Shaping a nanobody against LptC

A lone phenylalanine sits in a patch of strands otherwise rich in glutamates, with leucines and tryptophans among them. This patch belongs to our target, the LPS export ABC transporter periplasmic protein LptC from Chromatiaceae. Every structure and outcome here is a computed view of the interface, and none comes from a laboratory measurement.

Target sequence: MPWGGRFCGRSMPLTQRELSLAALLIATGLAAWWWLSVRDTDQSLTPSTERRPDYVVEGLRAMTLDAVGQPERRLSAQRLRHYPDDGSSELDDPVLVVYSDDGPPLHARSARAWINARGDEILLEQEVRLQRGATAQSAPVELRTSELLVLPEVDYAETADFVEIERAEDWITATEGMRAWIGETTRIQLFGRARAALVPSTDDDAR

Starting nanobody, 113 residues: QVQLQESGGGLVQAGGSLRLSCAASGNIYSRGTRGWYRQAPGKEREFVAAIKSSGKTNYADSVKGRFTISRDNAKNTVYLQMNSLKPEDTAVYYCASLLGLYWGQGTQVTVSS

Predicted structure:
Amino acid sequence: MPWGGRFCGRSMPLTQRELSLAALLIATGLAAWWWLSVRDTDQSLTPSTERRPDYVVEGLRAMTLDAVGQPERRLSAQRLRHYPDDGSSELDDPVLVVYSDDGPPLHARSARAWINARGDEILLEQEVRLQRGATAQSAPVELRTSELLVLPEVDYAETADFVEIERAEDWITATEGMRAWIGETTRIQLFGRARAALVPSTDDDAR
Amino acid sequence: QVQLQESGGGLVQAGGSLRLSCAASGNIYSRGTRGWYRQAPGKEREFVAAIKSSGKTNYADSVKGRFTISRDNAKNTVYLQMNSLKPEDTAVYYCASLLGLYWGQGTQVTVSS
């Protein structure tokens, strides 16, 4: 039995408890309202209601640095949607830039991307382009395909789709895809019918 | 070590149906192109079907219209629904990931006339 009789102002004041609970309810309600509001742009168009992002970023720009504070990777996207069920993210119009000490950066872009929760599995989808600028030893290179899986932890990429590779005025195609190991040196394995078109040069400049 | 496991093979009468499953376990990445290949005795392994993460599919001409590949990314599983089976479909069916970087052990499909 509380002997203090009425127990009025000394116990936890009821108004303070009521204010704390009300603030919690208001905060959760506002967070839910904001979350739903940031997704309103396409709710009238989607038949899918099972999967909702917990946050959306417009105009994403992110950068990682190496051990000495220099840029290692840069990611931008028009939009990122993060999904709490599996921790994955979907990106609109992503652009990835991967820096290297010994050459120009690699640019990767597509219409969409999917990234798993750990960031160790990346899928580029639709209108995939990889580009690297000229070096002292090589002309600029561009690779085009429709879908590309990228595994950054093992410096690996692959596609099963038609691949087009351009370097200067030369180009190479492969009908059934490629694998690539994209580290300090790049190794590419092409699948299916591989074709090359070389731009004619003068007799004494050929190769 | 094998991280892909096929199931659902067996003996079926011509005109029948089977559904193969390929479950990935361990650290197999969930979003690569997945595919089915088959190898009949004395023949080379041949392409059957593939499915991208997007859901886009590709089929060998010999199975087009009879076989359907599908995937469930949440279960990291790929399926091959085989309808209107013919004796020529008799083979060991293998699932593959990452353009054949990983293979399952195979499941026997036998179609009797």

Numbering runs sequentially along each chain and follows no antibody scheme. At the start, the binder's CDR1 gathers around target Glu121, CDR2 reaches Glu147 and Asp161, and CDR3 lies against Glu158, Arg179 and that phenylalanine, Phe191. Each candidate makes replacements in the running best, initially the starting design, and is compared with it.

R31L+L101W probably leaves the binder holding the target less tightly. Binder Arg31 in CDR1 lies against target Trp114 and Glu121, plausibly suiting both an aromatic face and an acid, while Leu101 in CDR3 only grazes Tyr156 and Arg179. The candidate has no reliable pose, and neither replacement can be blamed alone.

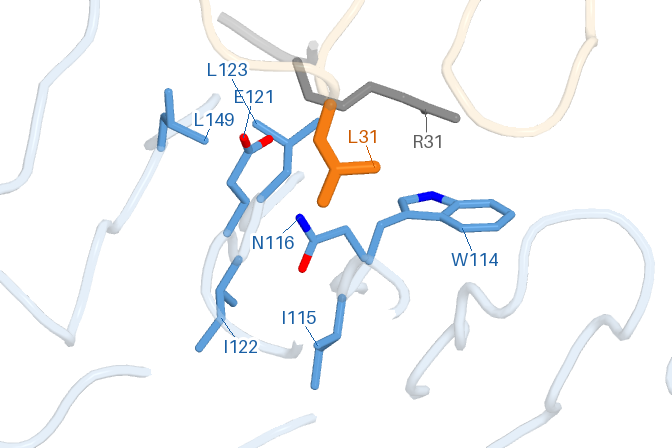
R31L near target Trp114, Glu121 and Leu123, with the old side chain gray, the new one orange and target residues blue. Dashes in these pictures mark polar contacts in a single prediction; the text counts only contacts that most of the models share.

Y29V is predicted to weaken binding. The ring of binder Tyr29 in CDR1 spans target Asp120, Glu121 and Leu151. Valine is presumably too short to cover that surface, though no dependable pose emerges to show it.

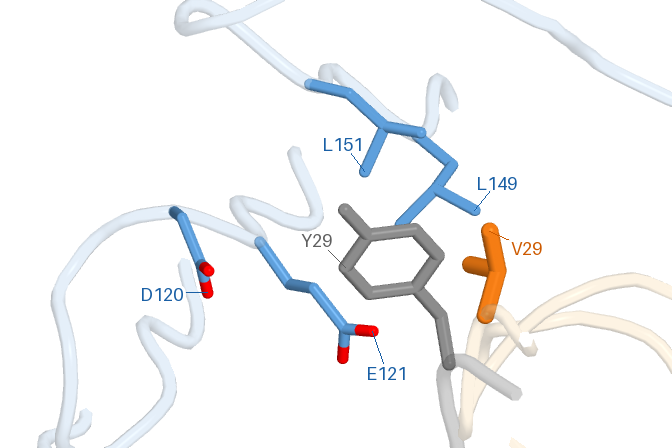
Y29V beside target Asp120, Glu121 and Leu151.

Versus the running best, the L99I variant is expected to be the weaker binder. Binder Leu99 in CDR3 rests on target Glu158 and Phe191 and hydrogen-bonds to Arg179 through its backbone. Isoleucine branches closer to the backbone, which may fit poorly here, but its placement is uncertain.

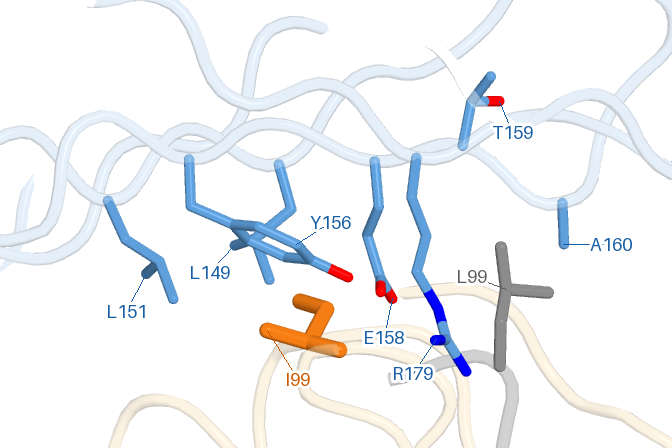
L99I laid onto the earlier pose, near target Glu158, Ala160 and Arg179.

R31Y+S54N likely disfavors complex formation. It removes the binder's arginine beside target Trp114 and Glu121 and enlarges Ser54 in CDR2, which just brushes Glu147. The model cannot place this candidate convincingly, and the two effects cannot be separated.

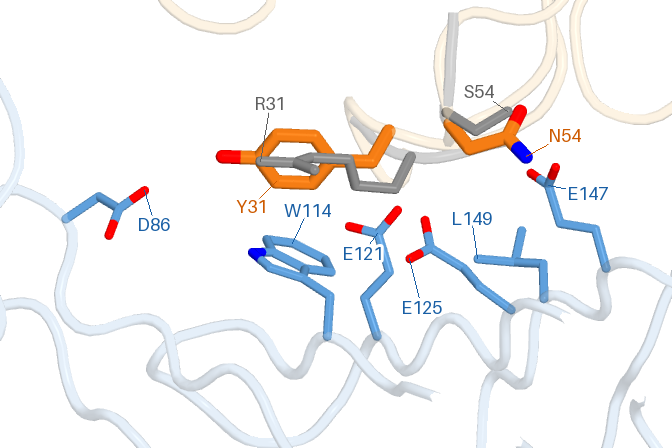
R31Y+S54N laid onto the earlier pose, near target Trp114, Glu121 and Glu147.

With S54D, the modelled association with the target seems to deteriorate. Aspartate would bring a negative charge to the binder beside target Glu147. Repulsion may contribute, although there is no trustworthy pose to check.

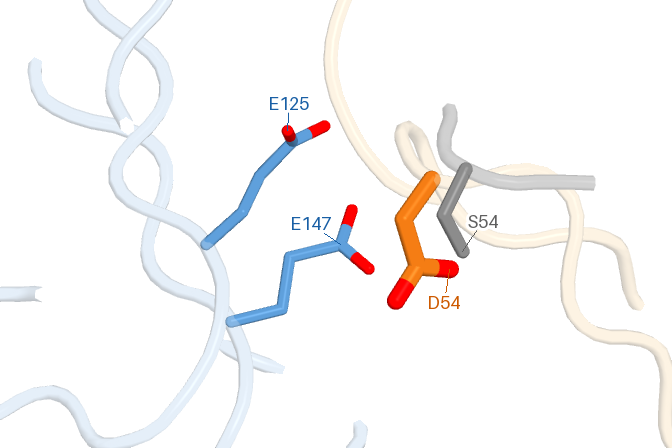
S54D laid onto the earlier pose, near target Glu125 and Glu147.

L98T probably loosens the predicted hold on the target. Binder Leu98 in CDR3 leans on target Glu158, and threonine offers a shorter, more polar side chain. The resulting pose is too uncertain to reveal the cause.

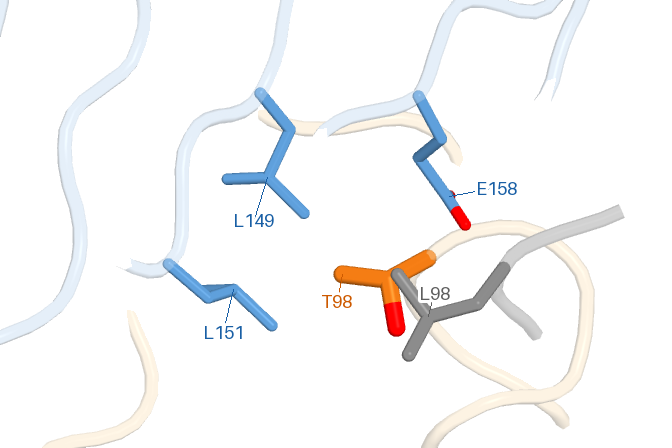
L98T near target Leu149, Leu151 and Glu158.

S54T weakens computed binding. Threonine keeps the binder's hydroxyl near target Glu147 and adds only a methyl group, yet the pose becomes unreliable. Since neutral and acidic replacements both fare worse, we may infer that size or backbone preference matters here, beyond charge.

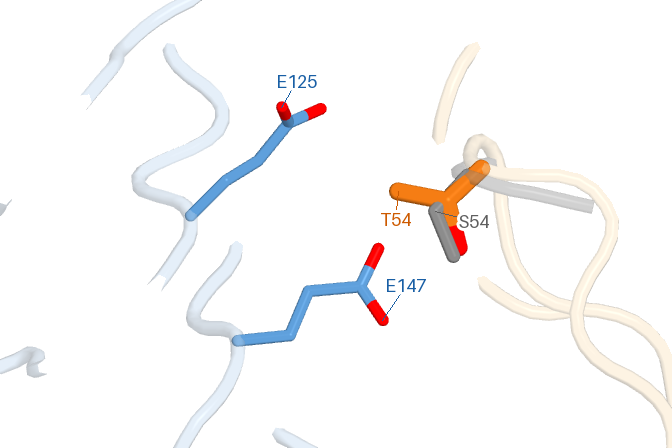
S54T near target Glu125 and Glu147.

Against the running best, G100A is predicted to give the weaker binder. Binder Gly100 in CDR3 hardly meets target Arg179, so contacts explain little, and no firm pose results. The loop may need glycine's backbone freedom.

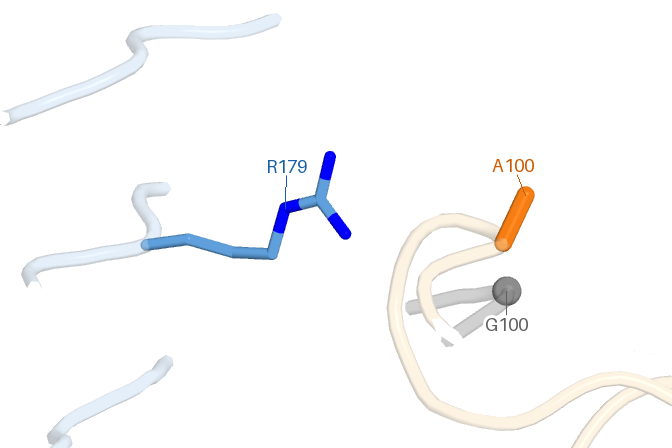
G100A beside target Arg179.

Y29I+L98K likely disfavors complex formation. The binder gives up its ring on target Asp120, Glu121 and Leu151, and trades the leucine at Glu158 for lysine. Opposite charges might seem attractive, but no credible pose appears, and losing the ring could be enough to explain the result.

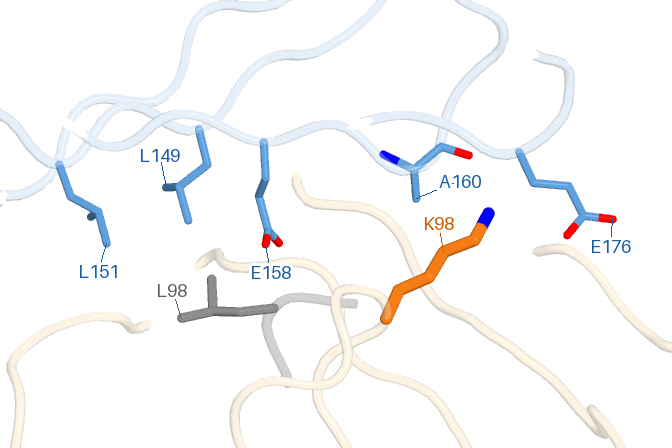
L98K laid onto the earlier pose, near target Leu149, Glu158 and Glu176.

With S30T+L99Y, the predicted association improves. Binder Thr30 in CDR1 keeps the backbone hydrogen bond to target Glu121 but lacks serine's side-chain bond. Tyr99 preserves leucine's contacts and also lies against Arg179, whose flat guanidinium group generally suits an aromatic neighbor. Both replacements pass into the new running best.

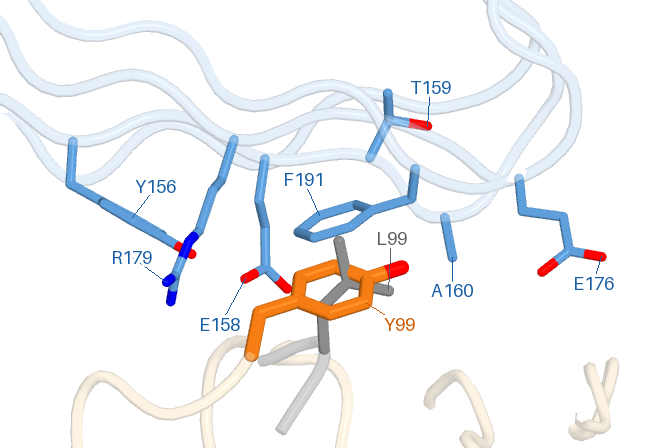
L99Y among target Glu158, Arg179 and Phe191.

G32E probably leaves the binder less tightly bound in the model. Binder Gly32 in CDR1 sits at the fringe of target Glu121, Leu149 and Glu158. The new glutamate comes close to Glu121 and the pose moves. Like-charge repulsion in this arrangement may outweigh a hydrogen bond gained between binder Ser53 and target Glu147.

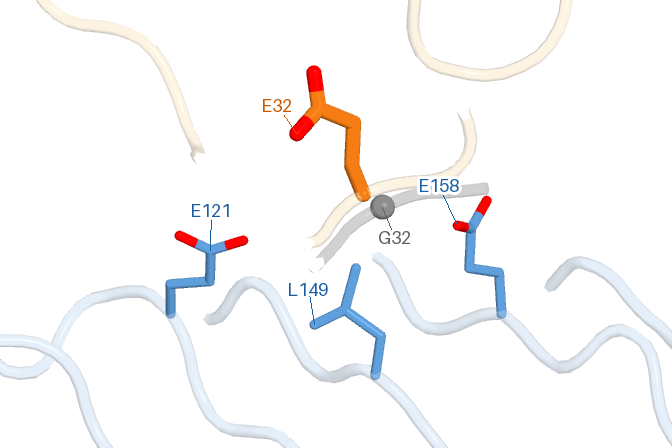
G32E near target Glu121, Leu149 and Glu158.

T30S leaves predicted binding about unchanged. Either binder residue reaches target Glu121 through its backbone, so the methyl group appears to matter little. This points to Tyr99 as the source of the earlier gain. The running best keeps Thr30.

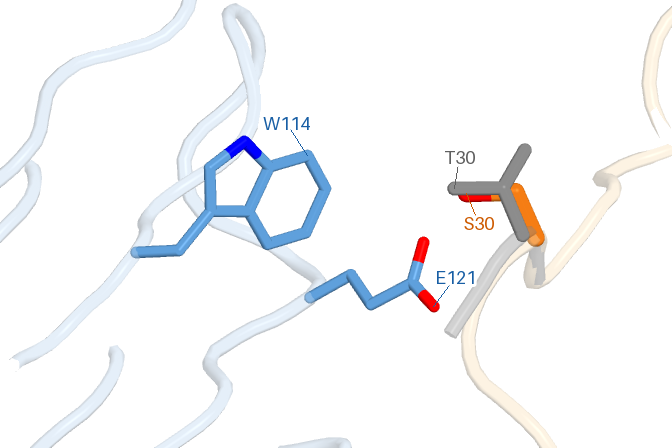
T30S near target Trp114 and Glu121.

Versus the running best, T30S+L101I is expected to be the weaker binder. Binder Leu101 skims target Arg179 and Trp181, whereas isoleucine settles on Tyr156. The binder shifts, bringing Lys52 against Glu147 and Asn58 into a hydrogen bond with the Ala160 backbone. T30S alone is neutral, so Ile101 is the likely cause, though the added contacts do not explain the loss.

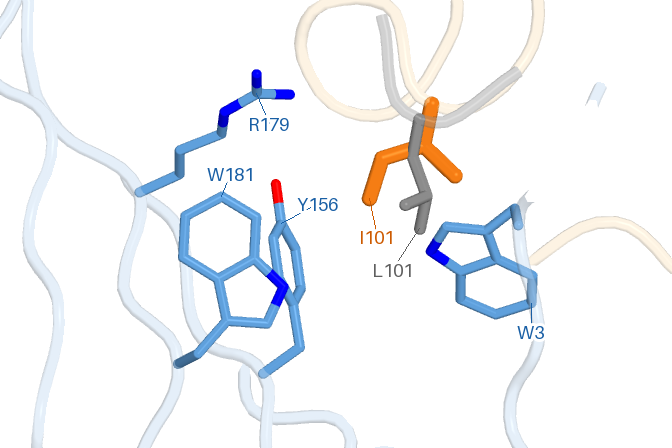
L101I near target Tyr156, Arg179 and Trp181.

L98G+Y99L likely leaves modelled complex formation about the same. The binder loses Leu98's contacts with target Tyr156 and Glu158, but in a shifted pose Gly98 takes over the backbone hydrogen bond to Arg179. Leu99 covers Ala160 and Phe191, and Tyr29 reaches Tyr156. Rearrangement apparently compensates for the smaller side chains, and the running best stands.

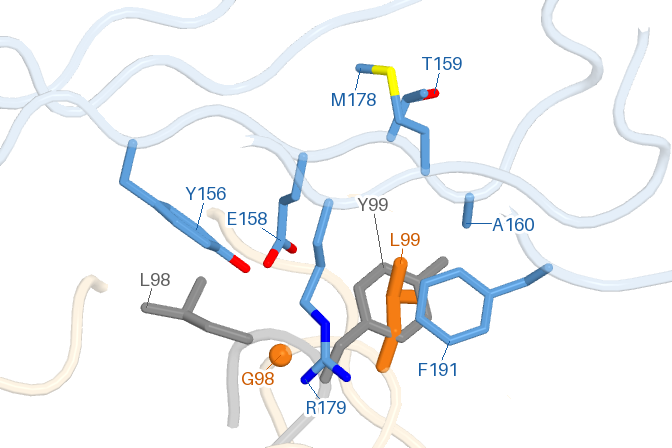
L98G+Y99L near target Glu158, Ala160, Arg179 and Phe191.

With L98F, the predicted association improves greatly. Binder Leu98 touches target Tyr156 and Glu158, while phenylalanine, in an altered pose, spreads across Glu158, Thr159, Ala160, Arg179 and Phe191 and hydrogen-bonds to Arg179 through its backbone. Binder Tyr99 also gains a hydrogen bond to Glu176. The broad ring plausibly buries more of this strand surface, and the candidate becomes the running best.

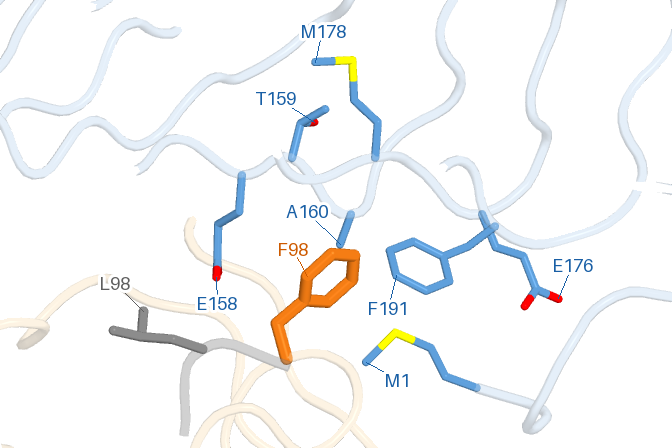
L98F among target Glu158, Thr159, Ala160 and Phe191.

T30Y+G100K probably leaves the binder far less tightly bound in the model. Binder Thr30, now hydrogen-bonded to target Glu121 by both backbone and side chain, becomes bulky, and Gly100 gains a positive charge near Arg179. Either could be disruptive, but without a reliable pose we cannot divide the blame.

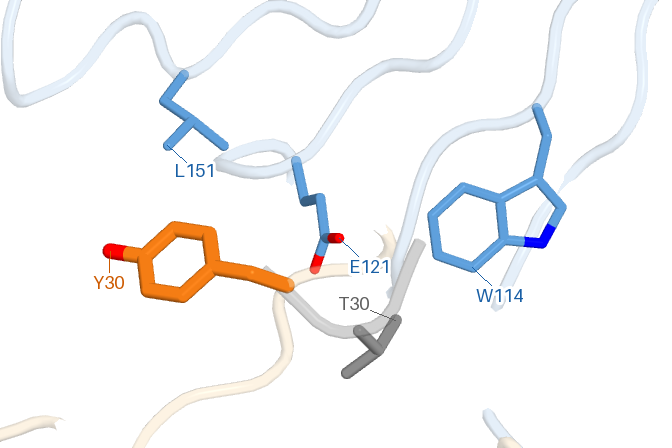
T30Y near target Trp114, Glu121 and Leu151.

N58W is predicted to weaken binding. Binder Asn58 in CDR2 has no lasting contact, and tryptophan reaches target Ala160 as the pose changes. New contacts include a salt bridge from binder Lys52 to Glu147. However, Tyr29 leaves Leu149, Thr30 loses its side-chain bond to Glu121, and Thr33 leaves Ala160, so the cost may fall on CDR1.

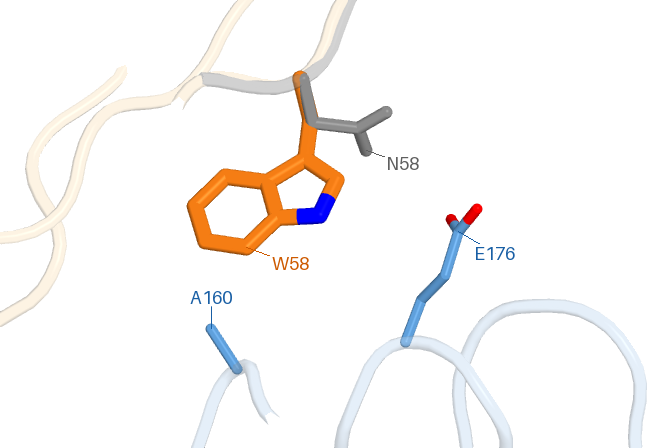
N58W near target Ala160 and Glu176, with the old binder laid onto the new pose.

Versus the running best, G32E+Y99M is expected to be the stronger binder. Binder Glu32 now rests on target Leu149, while Met99 stays on Phe191 but gives up tyrosine's hydrogen bonds to Glu176 and Arg179. Binder Lys56 gains a salt bridge to Glu147, Tyr29 trades Leu149 for Asp120, and Thr30 loses its side-chain bond to Glu121. G32E fares worse on the earlier design, so its effect may depend on its surroundings, and neither replacement earns sole credit. Both are kept.

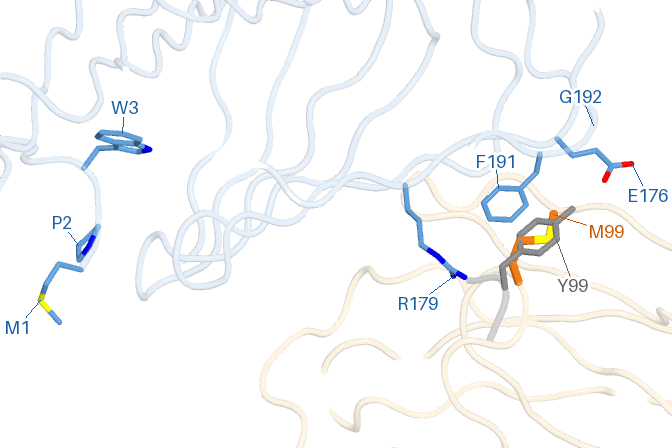
Y99M near target Glu176, Arg179 and Phe191.

This candidate is the overall best. It differs from the start by S30T+G32E+L98F+L99M, has a confidently modelled interface, and is predicted to bind far better.

Final sequence: QVQLQESGGGLVQAGGSLRLSCAASGNIYTRETRGWYRQAPGKEREFVAAIKSSGKTNYADSVKGRFTISRDNAKNTVYLQMNSLKPEDTAVYYCASFMGLYWGQGTQVTVSS

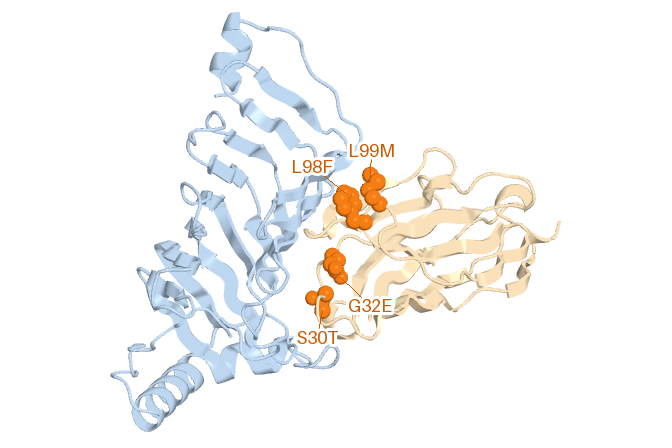
The whole final complex, with the target pale blue, the binder pale orange and side chains that differ from the start as orange spheres.

What does this target want? The predictions favor, above all, phenylalanine at binder position 98, covering target Glu158 through Ala160, Arg179 and Phe191. Beside it, position 99 should reach Phe191, with tyrosine or, in the final combination, methionine. Gly100 and Leu101 are best retained.

Around target Glu121, the predictions favor the ring of binder Tyr29 and a small serine or threonine at position 30. They also support keeping Arg31 against Trp114, although it is replaced only in pairs. In CDR2, binder Ser53 and Ser54 hydrogen-bond to target Glu147, and Lys52 and Lys56 meet the acidic edge at Glu147 and Asp161, though only Ser54 among these is tested.

The predictions discourage valine at binder position 29, enlarging Ser54, tryptophan at 58, threonine at 98 and isoleucine at 99 or 101. Glutamate at 32 calls for caution: it is unfavorable when it approaches target Glu121, and accommodated when it rests on Leu149 in the design with Phe98 and Met99.